Client: The target is the bacterial large ribosomal subunit protein uL6: MSRIGKKPVVVPKGVTVTIDGSTVTVKGPKGTLTRTFDPRIKISLIEDQIIVERTSEEKEVRALHGTTRALIQNMVTGVSEGFSVTLKIRGVGYRAELKGKDLQMSLGFSHPVVIQSIEGIQFQVPSADTVVVSGIDKQLVTQVAANIRRYRIPDAYKGKGIWYEGEQRPLKPGKAVGKGK

The starting nanobody, numbered sequentially rather than by an antibody scheme, is: EVQLVESGGGLVKPGGSLRLSCAASGFIFIIFTMAWFRQAPGKEREFVSAITSGGSTHYADSVKGRFTISRDNAKNSLYLQMNSLRAEDTAVYYCAAQFLVVSPRGGLGLYLYWGQGTLVTVSS

The predicted pose of the binder on its target:
Amino acid sequence: MSRIGKKPVVVPKGVTVTIDGSTVTVKGPKGTLTRTFDPRIKISLIEDQIIVERTSEEKEVRALHGTTRALIQNMVTGVSEGFSVTLKIRGVGYRAELKGKDLQMSLGFSHPVVIQSIEGIQFQVPSADTVVVSGIDKQLVTQVAANIRRYRIPDAYKGKGIWYEGEQRPLKPGKAVGKGK
Amino acid sequence: EVQLVESGGGLVKPGGSLRLSCAASGFIFIIFTMAWFRQAPGKEREFVSAITSGGSTHYADSVKGRFTISRDNAKNSLYLQMNSLRAEDTAVYYCAAQFLVVSPRGGLGLYLYWGQGTLVTVSS
Repeated sequence: MSRIGKKPVVVPKGVTVTIDGSTVTVKGPKGTLTRTFDPRIKISLIEDQIIVERTSEEKEVRALHGTTRALIQNMVTGVSEGFSVTLKIRGVGYRAELKGKDLQMSLGFSHPVVIQSIEGIQFQVPSADTVVVSGIDKQLVTQVAANIRRYRIPDAYKGKGIWYEGEQRPLKPGKAVGKGK
Repeated sequence: EVQLVESGGGLVKPGGSLRLSCAASGFIFIIFTMAWFRQAPGKEREFVSAITSGGSTHYADSVKGRFTISRDNAKNSLYLQMNSLRAEDTAVYYCAAQFLVVSPRGGLGLYLYWGQGTLVTVSS
């Protein structure tokens, strides 16, 4: 009935895991994360492995089992390696800069977009066209990056906007450009 | 996917009260500034009130003292208590979310997510 349905989470060297009932705390070189999970999922630490087991075969509990294991893996990875997302800004007049710890972007709105820095997130602007969002909480890093990008989703014809690094979208020339050749 | 779902609109007499709710999902609610906007027939959408992630509140002059914005971060919910309602408060009310921008009253384009709206009618 209650069985390991997923691979255990391997705890790398330098990461300390404390489990108190359904509450998991992971501490690593980059910081500490704590989260309490649904008690229908049993979590234990055996040597250097976190074992995640469901207590029933109900559909809801099976879904919670997979989600809990994935979230614990992200916690371990975050405190050991960290997470980052790199964004690329394209377009004439579009640019980014740091304003203290905050991110300021010129994106063609009537005023600059100033994104407030929060605990657990660091912004870096290595160049005016590049923004790096970093932190130990994958969900937070990913959501911060996605919301920044949403201010200017790339245009299909001109490619103006905010791109994930390595993101590929086919661009088509405008009618006048495509026909005037 | 992000969803903002408003409720609590309806018909009320002048001087009456209504409480609007907005249920949010699909994003980390506590890091967003949440706001109410409204749009009366034939008019531009206008700012009503906002509450930042830190709990600071902002109100349009026309509603200050009569409306109270609040949020329940445990329930991912935004509220607007509307008292002493007037005919000019008749509008579709929209829940909106702004990501970590320093100025909550900055233009509509800085609000990334919008609900479908709930109609409030103030009439005899």

Where is the site?

Consultant: It spans the target's V113–I115 strand, neighbouring loops and the helical face from Q139 to Y151. All structures and outcomes here are computed predictions, not measurements. Edited residues are the binder's, and their contact partners are the target's. Each step modifies the template, the best design so far.

Client: Step one is Q98->L, L100->F and V101->F in CDR3. Q98 grazes Y151 and V101 the strand, while L100 contacts I115 and I118 and pairs backbones with Q116.

Consultant: The modelled interaction gets much weaker, so the template stays. No reliable pose emerges; adjacent phenylalanines may crowd the strand.

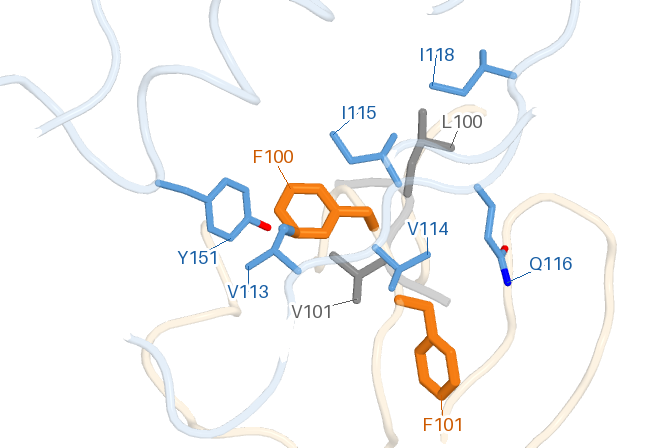
L100->F and V101->F near target I115 and I118, with old side chains gray, new ones orange and target residues blue. Dashes in these pictures mark polar contacts in a single prediction; the description keeps to bonds found in a majority of the models.

Client: What about I28->S, F32->H, Q98->Y and F99->Y? In CDR1, I28 contacts L140 and Q143. F32 and Q98 skim the helix, and F99 lies against I115, V144 and N147.

Consultant: They are predicted to impair binding greatly and are dropped. The pose is uncertain, but added polarity plausibly suits this partly hydrophobic surface poorly.

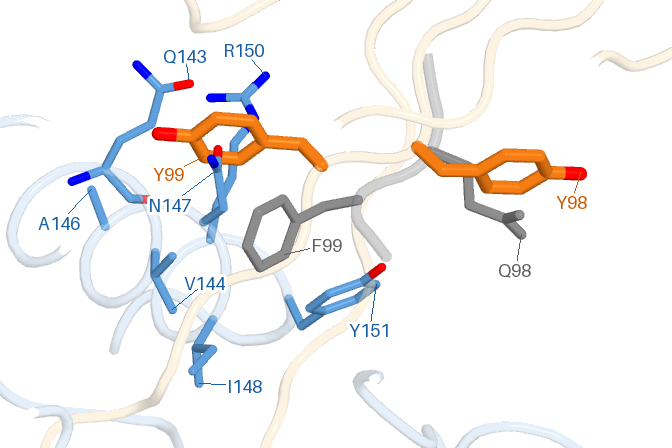
F99->Y and Q98->Y, overlaid on the earlier pose, near target V144, N147 and Y151.

Client: And I28->M, V102->I, G109->E and Y113->F? I28 contacts L140 and Q143, V102 pairs backbones with V114, and G109 grazes target F109. Y113 touches R150 and hydrogen-bonds to N147.

Consultant: The modelled interaction gets stronger, making this the template. M28 additionally reaches Q139, and I102 reaches target D102 and Q116. E109 rests against target F109 and hydrogen-bonds to S110's side chain and backbone. Together these gains probably outweigh the lost hydrogen bonds to Q143 and N147.

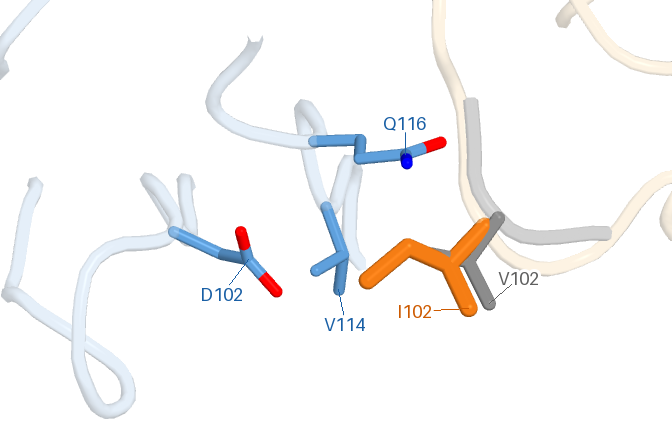
V102->I beside target D102, V114 and Q116.

Client: Next come I102->V, E109->P and F113->Y. I102 pairs with V114, E109 bonds to target S110, and F113 touches R150.

Consultant: These are predicted to impair binding, so the template holds. Y113 gains a hydrogen bond to R150, but V102 loses the V114 pairing and P109 the S110 bonds, which likely matter more.

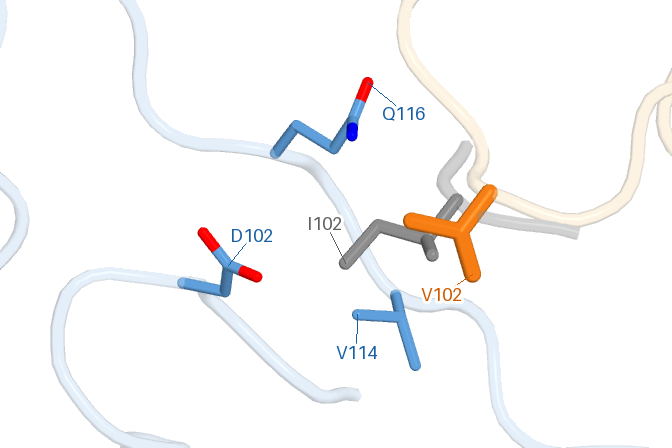
I102->V beside target D102, V114 and Q116.

Client: How about F32->N, V101->M, E109->V and L112->Y? F32 contacts N147, V101 skims the strand, E109 bonds to target S110, and L112 meets R150 and Y151.

Consultant: The modelled interaction becomes far weaker, and nothing carries forward. Without a dependable pose the cause is unclear, though valine cannot reproduce glutamate's side-chain hydrogen bonds.

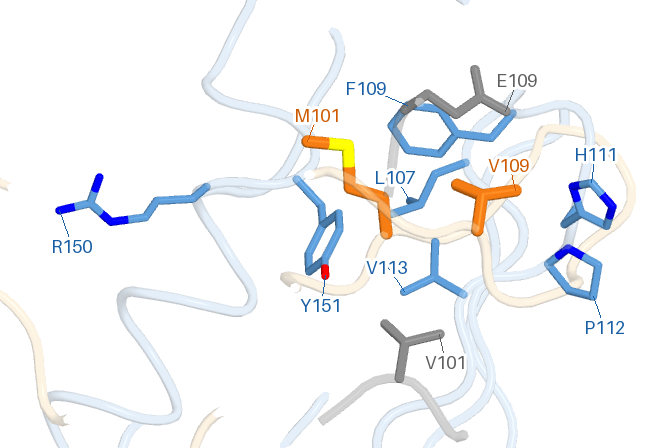
V101->M and E109->V, overlaid on the earlier pose, near target F109, V113 and Y151.

Client: What of I31->L and Q98->K? I31 contacts I118 and L140, while Q98 brushes Y151.

Consultant: The pair is predicted to improve binding and joins the template. L31 keeps only L140, K98 still just brushes Y151, and binder M28 and L100 lose some packing. The contacts don't explain this gain.

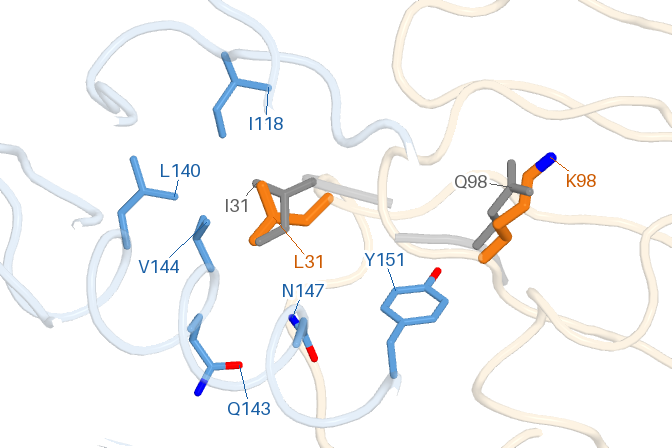
I31->L and Q98->K near target I118, L140 and Y151.

Client: Then F32->Y, L110->Y and F113->M? F32 touches N147, L110 meets target F109 and Y151, and F113 touches R150.

Consultant: A much weaker modelled interaction leaves the template unchanged. Y32 hydrogen-bonds to N147 and Y110 to target H111's backbone, but Y110 stops packing against Y151 and M113 hardly reaches R150. New polar bonds apparently fail to repay lost packing.

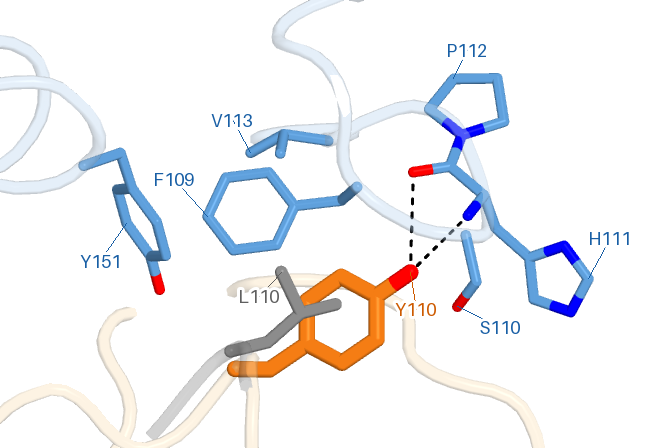
L110->Y among target F109, H111 and Y151.

Client: Consider M28->Y, L31->V, L100->Q and I102->V. The old side chains touch Q143, L140, I118 and V114, respectively.

Consultant: They are predicted to impair binding severely and are discarded. Y28 adds L140, but V31 loses it, Q100 loses I118 and V102 loses V114. Smaller or more polar side chains probably cover these hydrophobic residues less well.

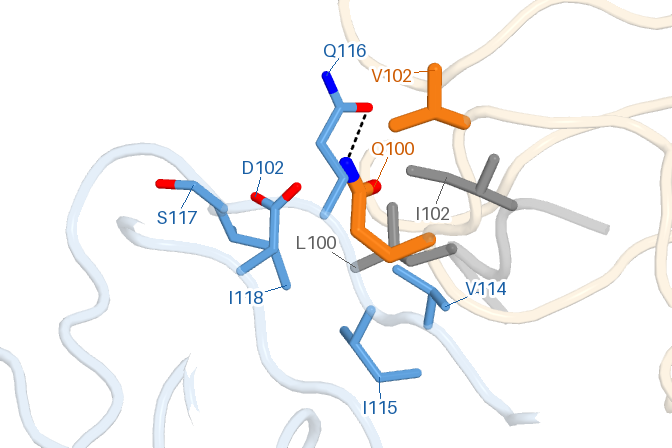
L100->Q and I102->V along target V114, Q116 and I118.

Client: What about K98->R, E109->P and F113->Y? K98 grazes Y151, E109 bonds to target S110, and F113 contacts R150.

Consultant: The modelled interaction gets far weaker, so the template stands. R98 has no stable partner, Y113 keeps R150, and binder F99 loses its backbone bond to Y151. Proline again forfeits the S110 bonds, a likely contributor.

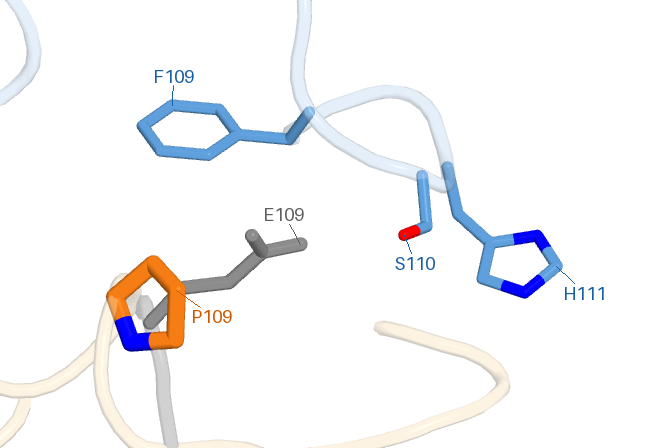
E109->P beside target F109, S110 and H111.

Client: And I30->S, L100->I and R105->P? I30 and R105 make no lasting contact; L100 touches I118 and pairs with Q116.

Consultant: This step is predicted to improve binding and becomes the template. I100 keeps both contacts and also packs against Q116. Binder M28 regains L140 as L31 loses it, and E109 adds packing against target S110. Branched isoleucine may favor strand pairing, though the other edits could help by shaping their loops.

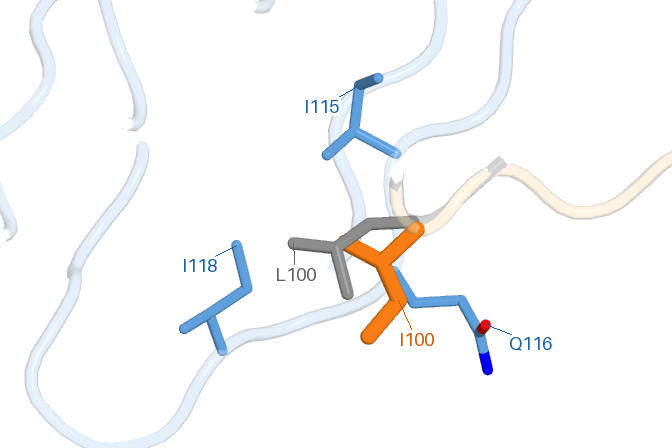
L100->I beside target I115, Q116 and I118.

Client: Now I100->L, I102->T, E109->D and F113->I? The isoleucines pair with Q116 and V114, E109 bonds to target S110, and F113 contacts R150.

Consultant: The modelled interaction gets weaker, and the edits are dropped. The hydrogen bonds survive, but packing fades between L100 and Q116, T102 and V114, D109 and S110, and I113 and R150. Side-chain fit therefore seems to matter too.

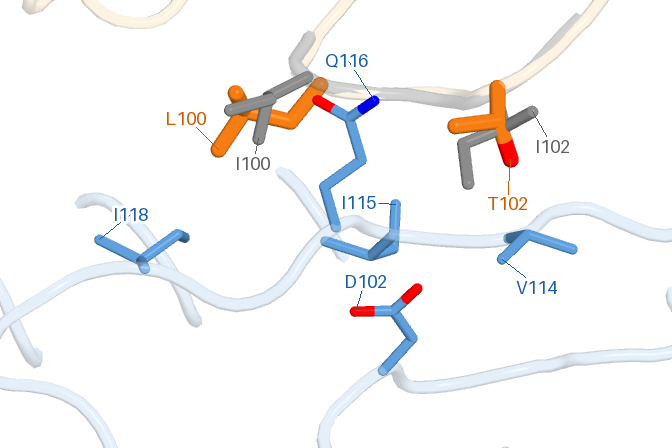
I100->L and I102->T along target V114, Q116 and I118.

Client: How do K98->I and L112->E fare? K98 skims Y151, and L112 lies against R150 and Y151.

Consultant: They are predicted to impair binding sharply, so neither stays. No trustworthy pose results. Glutamate could in principle pair with R150, but losing leucine's nonpolar surface may cost more.

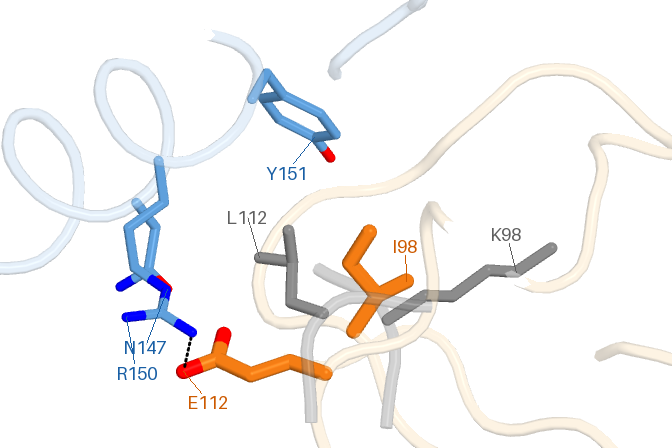
L112->E and K98->I near target N147, R150 and Y151.

Client: Next are M28->N, F32->Q, F99->P and E109->N. M28 and F32 contact the helix, F99 bridges strand and helix, and E109 bonds to target S110.

Consultant: The modelled interaction is much weaker, and the template remains. Placement is uncertain, but proline lacks both phenylalanine's aromatic ring and its backbone NH, so it may disrupt the centre of the interface.

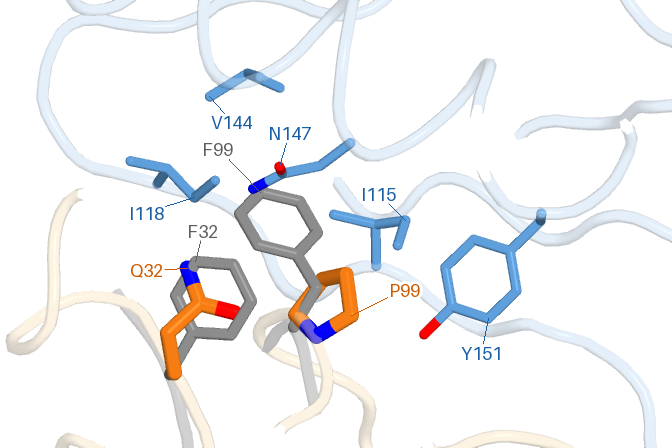
F99->P and F32->Q near target I115, V144, N147 and Y151.

Client: What of F32->Y, F99->I and F113->S? F32 touches N147, F113 touches R150, and F99 contacts I115, I118, V144, N147 and Y151.

Consultant: These are predicted to impair binding heavily and are not kept. Y32 hydrogen-bonds to N147, but I99 retains only packing against N147 and Y151, and S113 scarcely meets R150. The smaller side chains probably lack phenylalanine's reach.

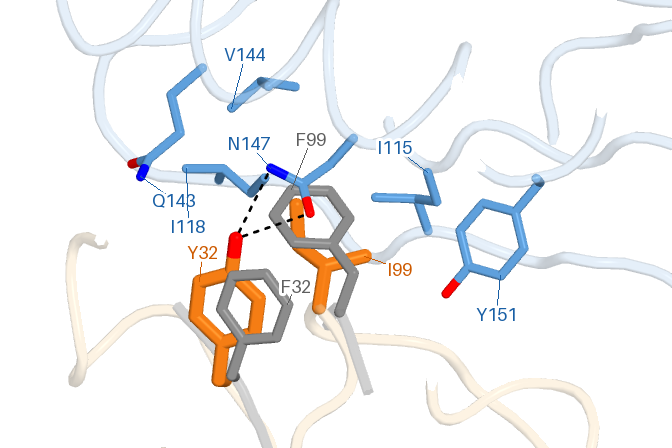
F99->I and F32->Y near target I115, V144, N147 and Y151.

Client: And M28->L with L31->E? M28 contacts L140 and Q143, while L31 lightly brushes I118, L140 and V144.

Consultant: The modelled interaction gets far weaker, so both are rejected. L28 keeps the same partners, and E31 only grazes I118. A charge beside this hydrophobic patch is the likelier cause, though neither edit is isolated.

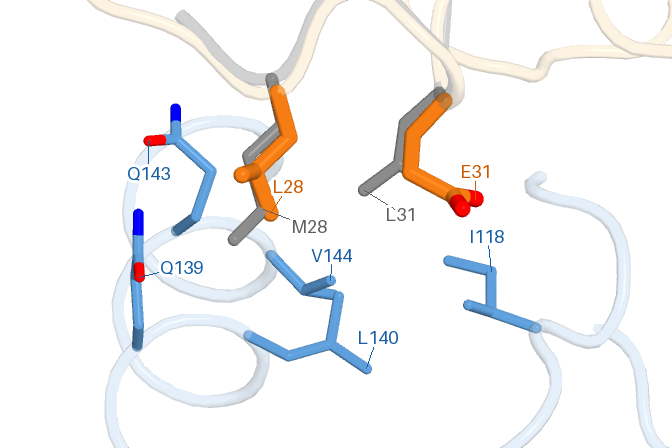
M28->L and L31->E near target I118, L140 and Q143.

Client: Which design is best overall?

Consultant: The template from step ten, predicted to bind far better than the start. It carries I28->M, I30->S, I31->L, Q98->K, L100->I, V102->I, R105->P, G109->E and Y113->F: EVQLVESGGGLVKPGGSLRLSCAASGFMFSLFTMAWFRQAPGKEREFVSAITSGGSTHYADSVKGRFTISRDNAKNSLYLQMNSLRAEDTAVYYCAAKFIVISPPGGLELYLFWGQGTLVTVSS

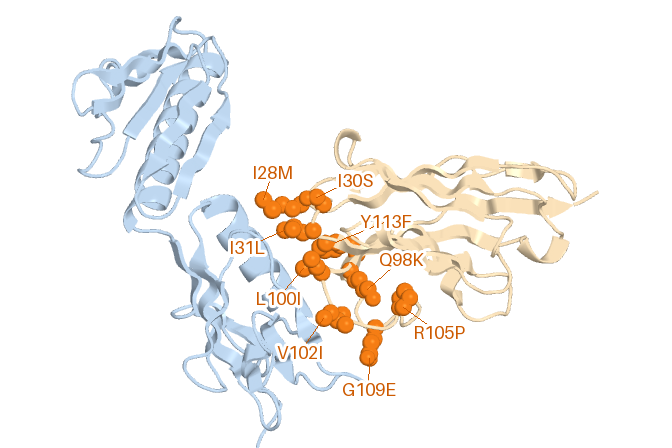
The final complex, with the target pale blue, the binder pale orange and side chains differing from the start as orange spheres.

Client: What does this target want from a binder?

Consultant: The predictions favor a largely hydrophobic CDR3, with F99 bridging the target's strand and helix, and isoleucines at 100 and 102 pairing backbones with target Q116 and V114. Glutamate at binder position 109 suits target S110, while binder L110, L112 and F113 cover target Y151 and R150. In CDR1, they favor nonpolar M28, L31 and F32 facing the helix.

Because edits come in groups, individual preferences remain inferences. The predictions argue against charge at binder positions 31 and 112, proline at 109, smaller or polar residues at 100 and 102, and replacing the phenylalanines at 32, 99 and 113, even for a new hydrogen bond.